# Antibody design against an archaeal heavy-metal-associated domain

The target is a heavy-metal-associated domain-containing protein from a Candidatus Woesearchaeota archaeon, and the sequence may cover just one domain of it. The binder is an antibody Fv.

Target sequence: MKTTITVKGTHCQSCAVLIKDICSEIPGVVRCDVDVKTGKTVIEHTGKLDLAKIKKEIESVGKYTVVV

Starting binder: VH: EVQLVESGAEVKKPGASVKVSCKASGYTFTRNYIHWVRQAPGQRLEWMGWIRIDTGVTKYSQKFQDRVTITRDTSASTAYMELSSLRSEDTAIYYCARRDYVYDSETGSAKFTSLAYWGQGTLVTVSS VL: QSALTQPASVSGSPGQSITISCTGTSSDVGDLLGLSWFQQHPGKAPKLMLYDVSNRASGVSSRFSGSKSGNTASLTISGLQAEDEADYYCSSYLSGGKHVFGGGTKLTVL

A model of the two together, with the target as the first chain:
């Protein structure tokens, strides 16, 4: 399954690394692809995805806004 | 003043398991990653895996995923790496290292840093 | 056959500048995300020198600098000193939350 979110506030490749690391820590996530220009983040996963936890984790590490 | 102190050297026979500990001090244990990296004599560094201490989430290298188990005891501020089915080629120094994130107030974003703090290394010798 | 390729050795004389390369050889290393450099003297644990391509770790001399072009990162050491003689490793993020080290480069100061 794939779920798309938007992470506002991405502006460098280091942002992509951080978002990928956070996503990889969430149960069931197989892959996480980040477009730094748009903030579009495509999460490939198995089972139910805890979007609230993903949003909380990403927003806790910088001036990011996650639009689910 | 972050310090990582590893358990002492081990001598093992082929087929046995070894469990190396890594005790962290001098910091709070929130959002910390402990990596395990080994180095056989005269060889390159090999990344084995990491654990996020607060959640217990792990990732393993493909090479080691069938034999390595990384765990933690948050009350003891300690991470563990267990390698099973030991062979002579597993003779190496096993390091723990801490991955950090740094907050950059100018951009308002966290920056990935790398392995800034290393344990002293644990020699594991596997001999028949 | 690491996903990150480094020359086996480089050498230079005191006072010179030298450069050590680190090239990504697979799609799994992407654009060398989180690219870091480590110095290791014999019998010692590795020491972080640079992270995220060009940021110096705390206490690291400004003689150490980093850059990236395409799939190749470079560590440059200016004003080479005898104590710079060591092994140098690059490391990078590998997709799926994993990491990898390059094969290492032995720097000899002649």

The site on the target comprises the helical residues Ser14, Cys15, Leu18, Asp21, Ile22, Glu25, Glu57, Ser60 and Val61, and the loop residues Gly9, His11, Cys12, Gly62, Lys63 and Tyr64. Numbering runs sequentially along each chain, not by an antibody scheme.

All structures and binding effects here are computed predictions, not experimental findings. Each round is compared with the reference, the best design up to that point. The first reference is the starting binder, which has no reliably modelled position on the target.

## Round 1: CDR-H1, H2, L1 and L3

The variant with heavy-chain Y33N and W50R and light-chain L33R and G97L is predicted to associate less readily than the reference. The replacements remove aromatic rings, add positive charge and enlarge a glycine. Neither design docks convincingly, so contacts cannot explain the decline. All four are dropped.

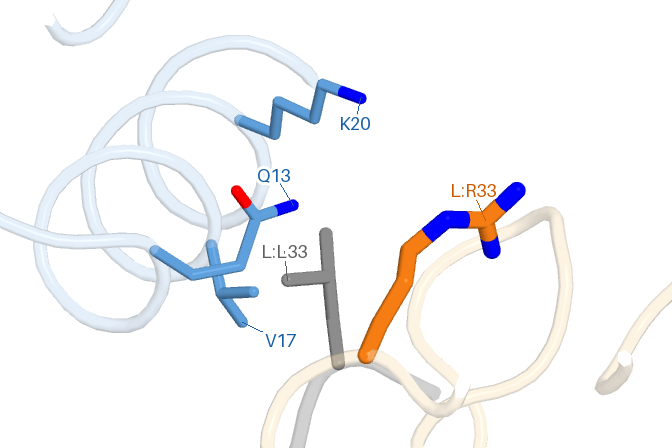
Light-chain L33R with target Gln13, Val17 and Lys20, showing the old side chain in gray, the new one in orange and target residues in blue. These views use one predicted model apiece and draw its polar contacts as dashes; the discussion ignores those that don't recur across predictions.

## Round 2: CDR-H1

Heavy-chain F29S on the binder: predicted binding is up against the reference. The complex now has a well-defined pose, although heavy-chain Ser29 makes no lasting contact with the target. A phenylalanine here usually anchors the loop, so serine may act indirectly by letting CDR-H1 rearrange. F29S is kept.

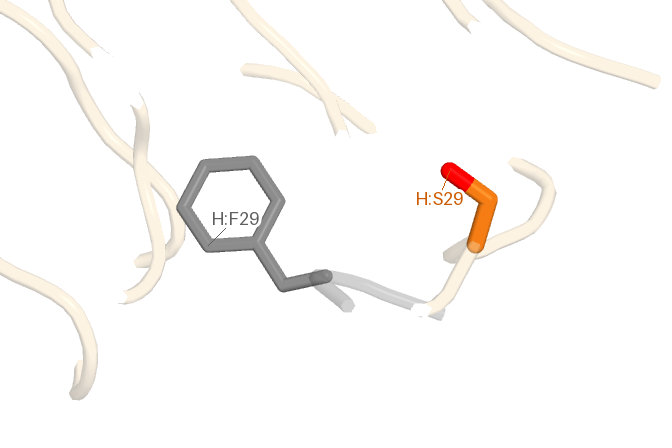
Heavy-chain F29S in superimposed designs, with no target residue close enough to draw.

## Round 3: CDR-H3

If the binder is given heavy-chain E106S, it is expected to bind about as well as the reference. Neither side chain engages the target consistently. Elsewhere, heavy-chain Arg52 takes over from Trp50 against target Glu25, and heavy-chain Ala110 gains a backbone hydrogen bond with target Val61. The charge at this position appears unimportant, and the reference stands.

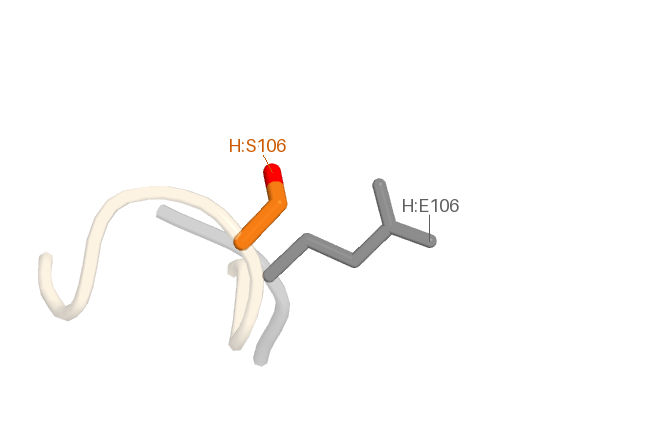
Heavy-chain E106S, with no target residue nearby to show.

## Round 4: CDR-H1 and L1

Heavy-chain R31E with light-chain L33W is predicted to be strongly affinity-reducing. In the reference, heavy-chain Arg31 rests on target Ile22 and forms salt bridges with target Glu25 and Glu57. Light-chain Leu33 lies against target Gln13, Ala16, Val17 and Lys20.

The variant has no dependable pose. Glutamate may be repelled by the acidic patch, and tryptophan may be too bulky, but the two effects cannot be separated. Both replacements are discarded.

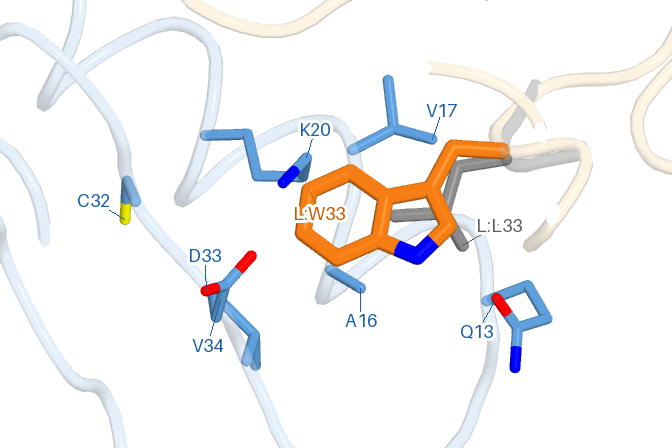
Light-chain L33W in superimposed designs, with target residues including Gln13, Ala16, Val17 and Lys20.

## Round 5: CDR-H1, H3 and L3

With heavy-chain R31H, R99K and T107L and light-chain S95Y, the binder is expected to associate less readily than the reference. Its placement becomes uncertain, leaving no support for the salt bridges of heavy-chain Arg31 or that between heavy-chain Arg99 and target Asp21. Heavy-chain Thr107 and light-chain Ser95 only graze target His11 and Arg31, respectively, in the reference. Altered charge pairing or added bulk could be responsible. None is kept.

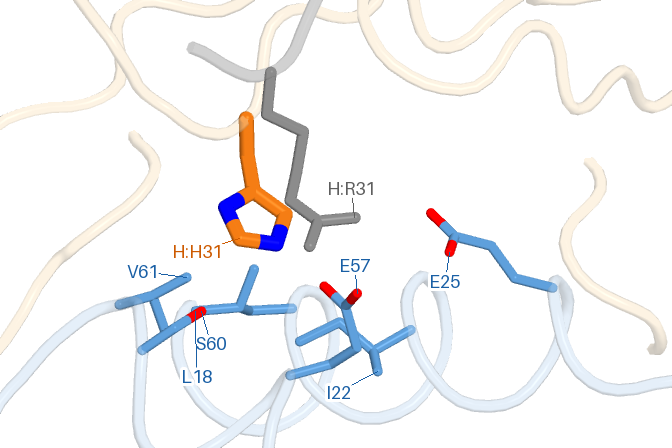
Heavy-chain R31H with target residues including Ile22, Glu25 and Glu57.

## Round 6: CDR-H1, H3 and L1

Heavy-chain Y33I, Y101R and G108D with light-chain D28T: predicted binding is sharply down against the reference. In the reference, heavy-chain Tyr33 lies against and hydrogen-bonds to target Glu25. Heavy-chain Tyr101 does the same with target Asp21 and also covers target Leu18. Heavy-chain Gly108 pairs backbones with target Lys63, while light-chain Asp28 has no stable contact.

The variant cannot be placed with confidence. Losing the rings or the glycine's flexibility might explain this, but no replacement is isolated. The reference stays.

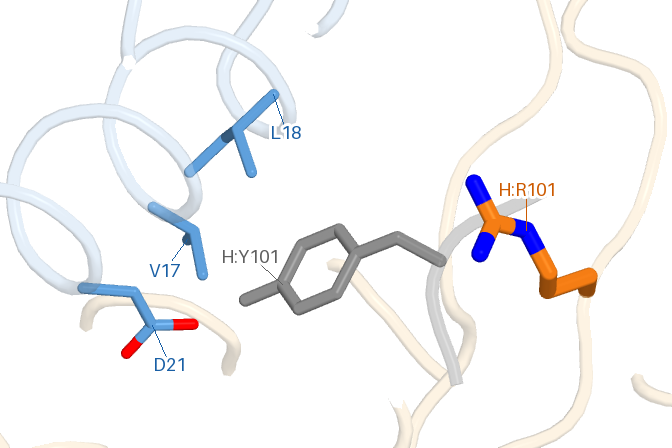
Heavy-chain Y101R in superimposed designs, with target Val17, Leu18 and Asp21.

## Round 7: CDR-H3

Given heavy-chain D100E and S114I, the binder is predicted to bind better than the reference. Neither position holds a contact before or after, but the pose shifts. Heavy-chain Arg31 gives up its salt bridge with target Glu25, settles against target Val61 and hydrogen-bonds to target Ser60 and the Glu57 backbone. Heavy-chain Val57 and Lys59 lose their contacts with target Glu25 and Ser24, respectively.

The pair may reshape CDR-H3 from its base. Both are carried forward.

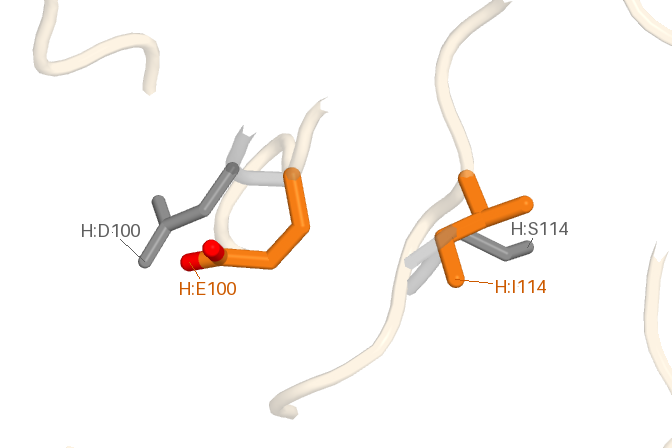
Heavy-chain D100E and S114I in superimposed designs, with no target residue in drawing range.

## Round 8: CDR-H3

Heavy-chain Y101F is predicted to be affinity-enhancing. The tyrosine sits against target Leu18 and Val61, whereas phenylalanine only brushes Val61, which heavy-chain Tyr103 now covers. Removing a hydroxyl may suit this nonpolar patch, though the ring's own contacts shrink and do not explain the gain. Y101F joins the reference.

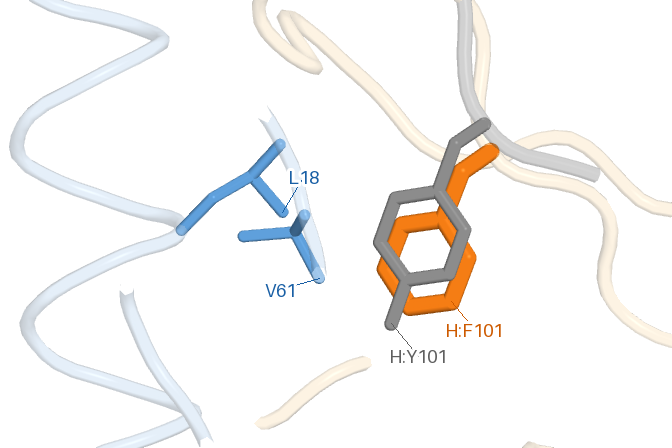
Heavy-chain Y101F with target Leu18 and Val61.

## Round 9: CDR-H3

The heavy-chain A110T variant is modelled as associating less readily than the reference. Alanine nestles against target Val61, and its backbone hydrogen-bonds to the Val61 backbone and to target Tyr64. Threonine preserves all this, reaches target Leu18 and adds a hydrogen bond to the Val61 backbone.

More contacts are not always better: a branched side chain may strain such a close backbone pairing. Alanine is retained.

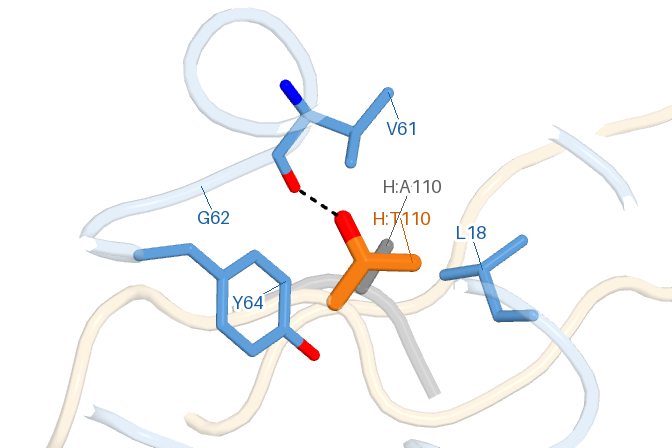
Heavy-chain A110T with target Leu18, Val61, Gly62 and Tyr64.

## Round 10: CDR-H3

Heavy-chain R99A on the binder: computed binding is up against the reference. By now the arginine only skims target Glu25, and alanine makes no persistent contact. Heavy-chain Val57 returns to target Glu25 and heavy-chain Ser109 hydrogen-bonds to target Tyr64, while heavy-chain Arg31 and Tyr103 ease off target Val61. Trimming a long, underused side chain may let its neighbors settle. R99A is kept.

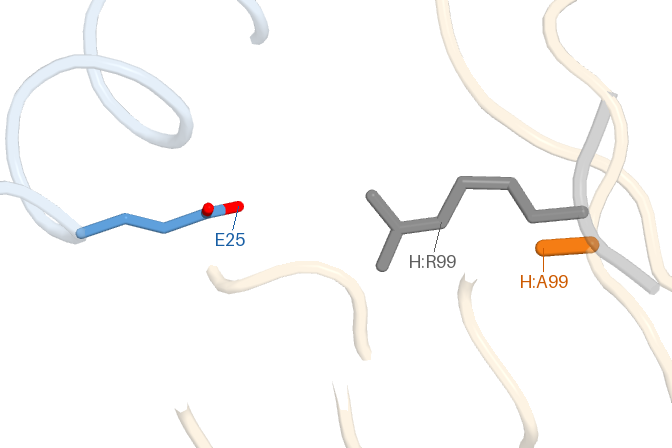
Heavy-chain R99A with target Glu25.

## Round 11: CDR-L3

If the binder is given light-chain S95L, it is predicted to bind worse than the reference. Serine hydrogen-bonds to target Asp21, whereas leucine leans on target Val17 and Lys20. Heavy-chain Arg31 and Phe101 gain packing with target Val61, and heavy-chain Gly108 pairs with the target Lys63 backbone, but heavy-chain Ser109 loses its bond to target Tyr64. The new contacts apparently fail to repay the lost hydrogen bonds, so serine stays.

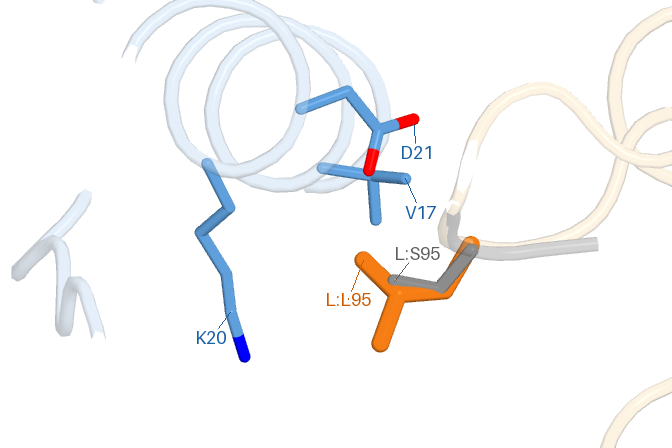
Light-chain S95L with target Val17, Lys20 and Asp21.

## Round 12: CDR-H1

Heavy-chain Y33M is predicted to be strongly affinity-reducing. Tyrosine offers target Glu25 a ring to rest on and a hydroxyl to bond with, and methionine keeps neither interaction. Heavy-chain Ser109 also loses its bond to target Tyr64. New contacts from heavy-chain Phe101, Ala110 and Phe112, to target Val61, Tyr64 and Ser14 respectively, do not compensate.

This single replacement points to heavy-chain Tyr33 as an anchor, consistent with rounds 1 and 6. Tyrosine is retained.

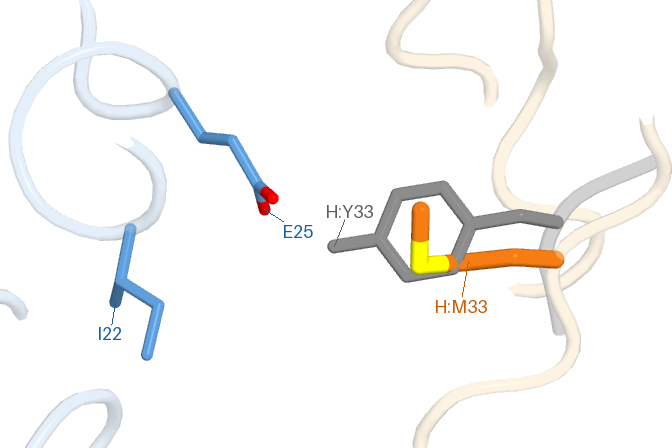
Heavy-chain Y33M with target Ile22 and Glu25.

## Round 13: CDR-L3

The light-chain G97L variant is expected to associate about as readily as the reference. Glycine makes glancing contact with target Asp21, and leucine only fleetingly meets target Leu18, Asp21 and Glu25. There seems to be room for a side chain, but nonpolar bulk alone brings no benefit. The reference is unchanged.

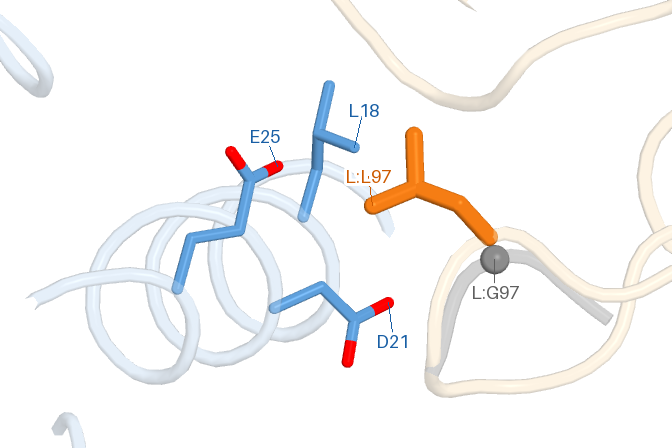
Light-chain G97L with target Leu18, Asp21 and Glu25.

## Round 14: CDR-H3 and L3

Heavy-chain T107W and S109N with light-chain Y93T and G97Q: predicted binding is up against the reference. Heavy-chain Trp107 meets target His11, as threonine does, but offers a broad ring. Heavy-chain Asn109 trades serine's hydrogen bond to target Tyr64 for bonds to the target Gly9 and Lys63 backbones, and fits against target Cys15, Gly62 and Tyr64.

Light-chain Thr93 loses tyrosine's bond to target Asp21, but light-chain Gln97 supplies one and lies against target Leu18. Both new amides seem well matched to their polar partners, though no replacement can be credited alone. All four are kept.

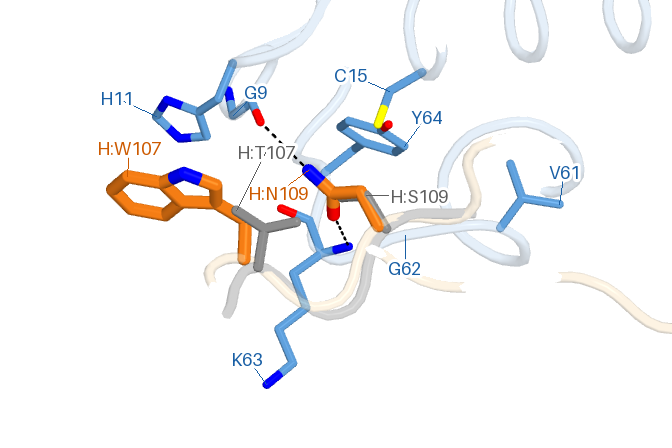
Heavy-chain S109N and T107W with target residues including Gly9, His11, Cys15, Lys63 and Tyr64.

## Round 15: CDR-H3

Given heavy-chain K111R, the binder is expected to bind much as the reference does. Lysine lies along target Cys15, whereas arginine hydrogen-bonds to target Ser14. The charge is conserved and the exchange of contacts looks even. Lysine stays.

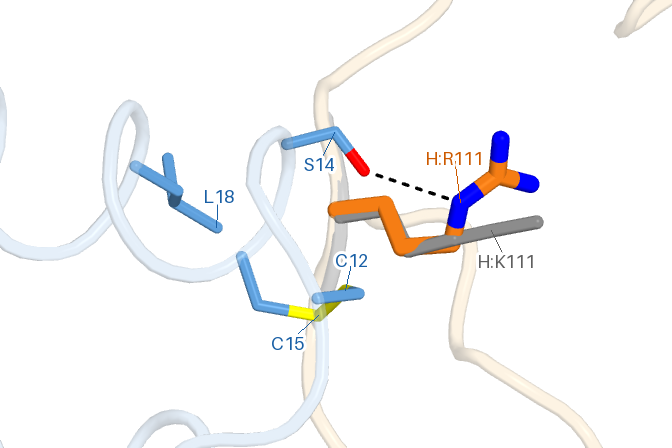
Heavy-chain K111R with target Cys12, Ser14, Cys15 and Leu18.

## Round 16: CDR-H1

Heavy-chain R31V is predicted to be roughly affinity-neutral. Arginine forms a salt bridge with target Glu57 and a hydrogen bond with target Ser60, while valine just grazes Ser60. Those polar contacts therefore seem dispensable in this reference, perhaps because water competes for them. The replacement is not adopted.

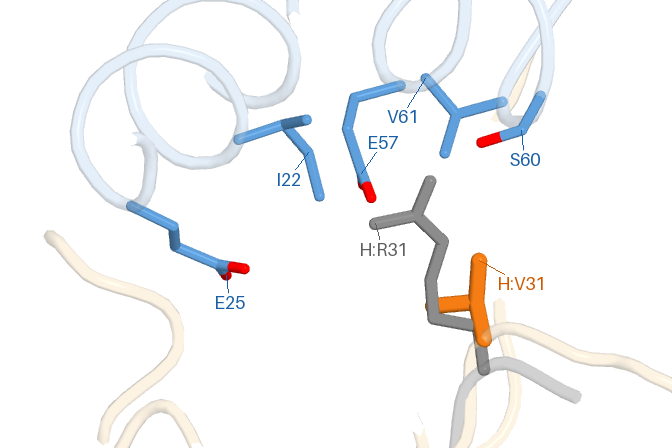
Heavy-chain R31V with target residues including Glu57 and Ser60.

## Round 17: CDR-H1, H2 and H3

The variant with heavy-chain R31K, V57L, F101Y and Y103E is predicted to associate far less readily than the reference. Heavy-chain Lys31 keeps arginine's polar contacts, Leu57 still meets target Glu25, and Tyr101 still covers target Leu18. The lysine and tyrosine also reach target Val61, while heavy-chain Glu103 loses a faint touch with it. Heavy-chain Asn109 shifts from target Gly62 to Lys63, and heavy-chain Ala110 gains a backbone bond to target Tyr64.

These modest changes do not explain so large a drop. Reversing round 8 and adding negative charge near an acidic surface are possible causes. None is kept.

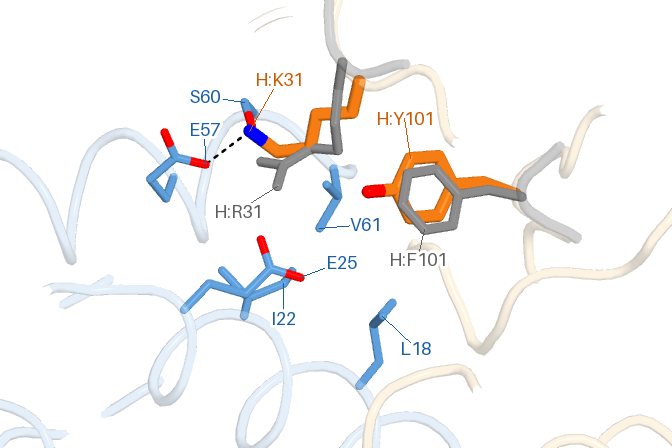
Heavy-chain R31K and F101Y with target residues including Leu18, Glu57, Ser60 and Val61.

## The best design

The round 14 design is the overall best, with a confidently modelled interface and far better predicted binding than the start. It carries heavy-chain F29S, R99A, D100E, Y101F, T107W, S109N and S114I, plus light-chain Y93T and G97Q.

Final binder: VH: EVQLVESGAEVKKPGASVKVSCKASGYTSTRNYIHWVRQAPGQRLEWMGWIRIDTGVTKYSQKFQDRVTITRDTSASTAYMELSSLRSEDTAIYYCARAEFVYDSEWGNAKFTILAYWGQGTLVTVSS VL: QSALTQPASVSGSPGQSITISCTGTSSDVGDLLGLSWFQQHPGKAPKLMLYDVSNRASGVSSRFSGSKSGNTASLTISGLQAEDEADYYCSSTLSGQKHVFGGGTKLTVL

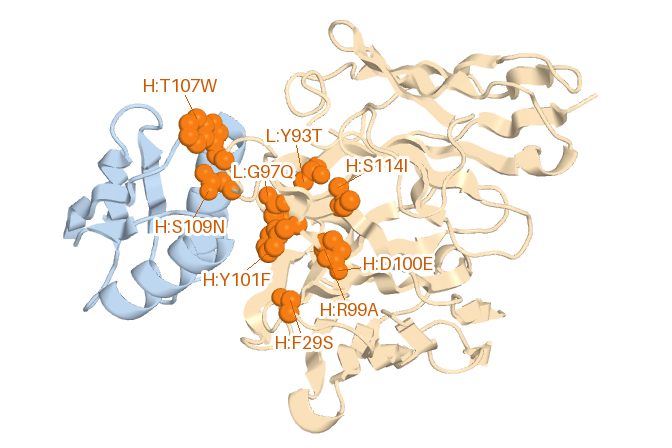
The whole final complex, with the target in pale blue, the binder in pale orange and side chains that differ from the start as orange spheres.

## What this target wants

The predictions favor surrounding target Glu25 with heavy-chain Tyr33, Trp50, Val57 and Arg52, the last forming salt bridges to both target Glu25 and Glu57. The tyrosine's ring and hydroxyl have the clearest support. Target Asp21 suits hydrogen-bond donors from CDR-L3, here light-chain Gln97 and the Gly96 backbone.

Along CDR-H3, they favor heavy-chain Phe101 on target Leu18 and a small heavy-chain Ala110 pairing backbones with target Val61. Heavy-chain Asn109 against the target's loop backbones and Trp107 on target His11 are supported only as part of a group. Heavy-chain position 31 tolerates arginine or valine, and 111 lysine or arginine. Heavy-chain Ser29, Ala99 and the Glu100 and Ile114 pair appear to help without touching the target.

The predictions disfavor replacing heavy-chain Tyr33, enlarging heavy-chain Ala110 to threonine, or exchanging light-chain Ser95 for leucine. They also suggest avoiding new negative charge facing the acidic helices, although that evidence comes only from combined replacements.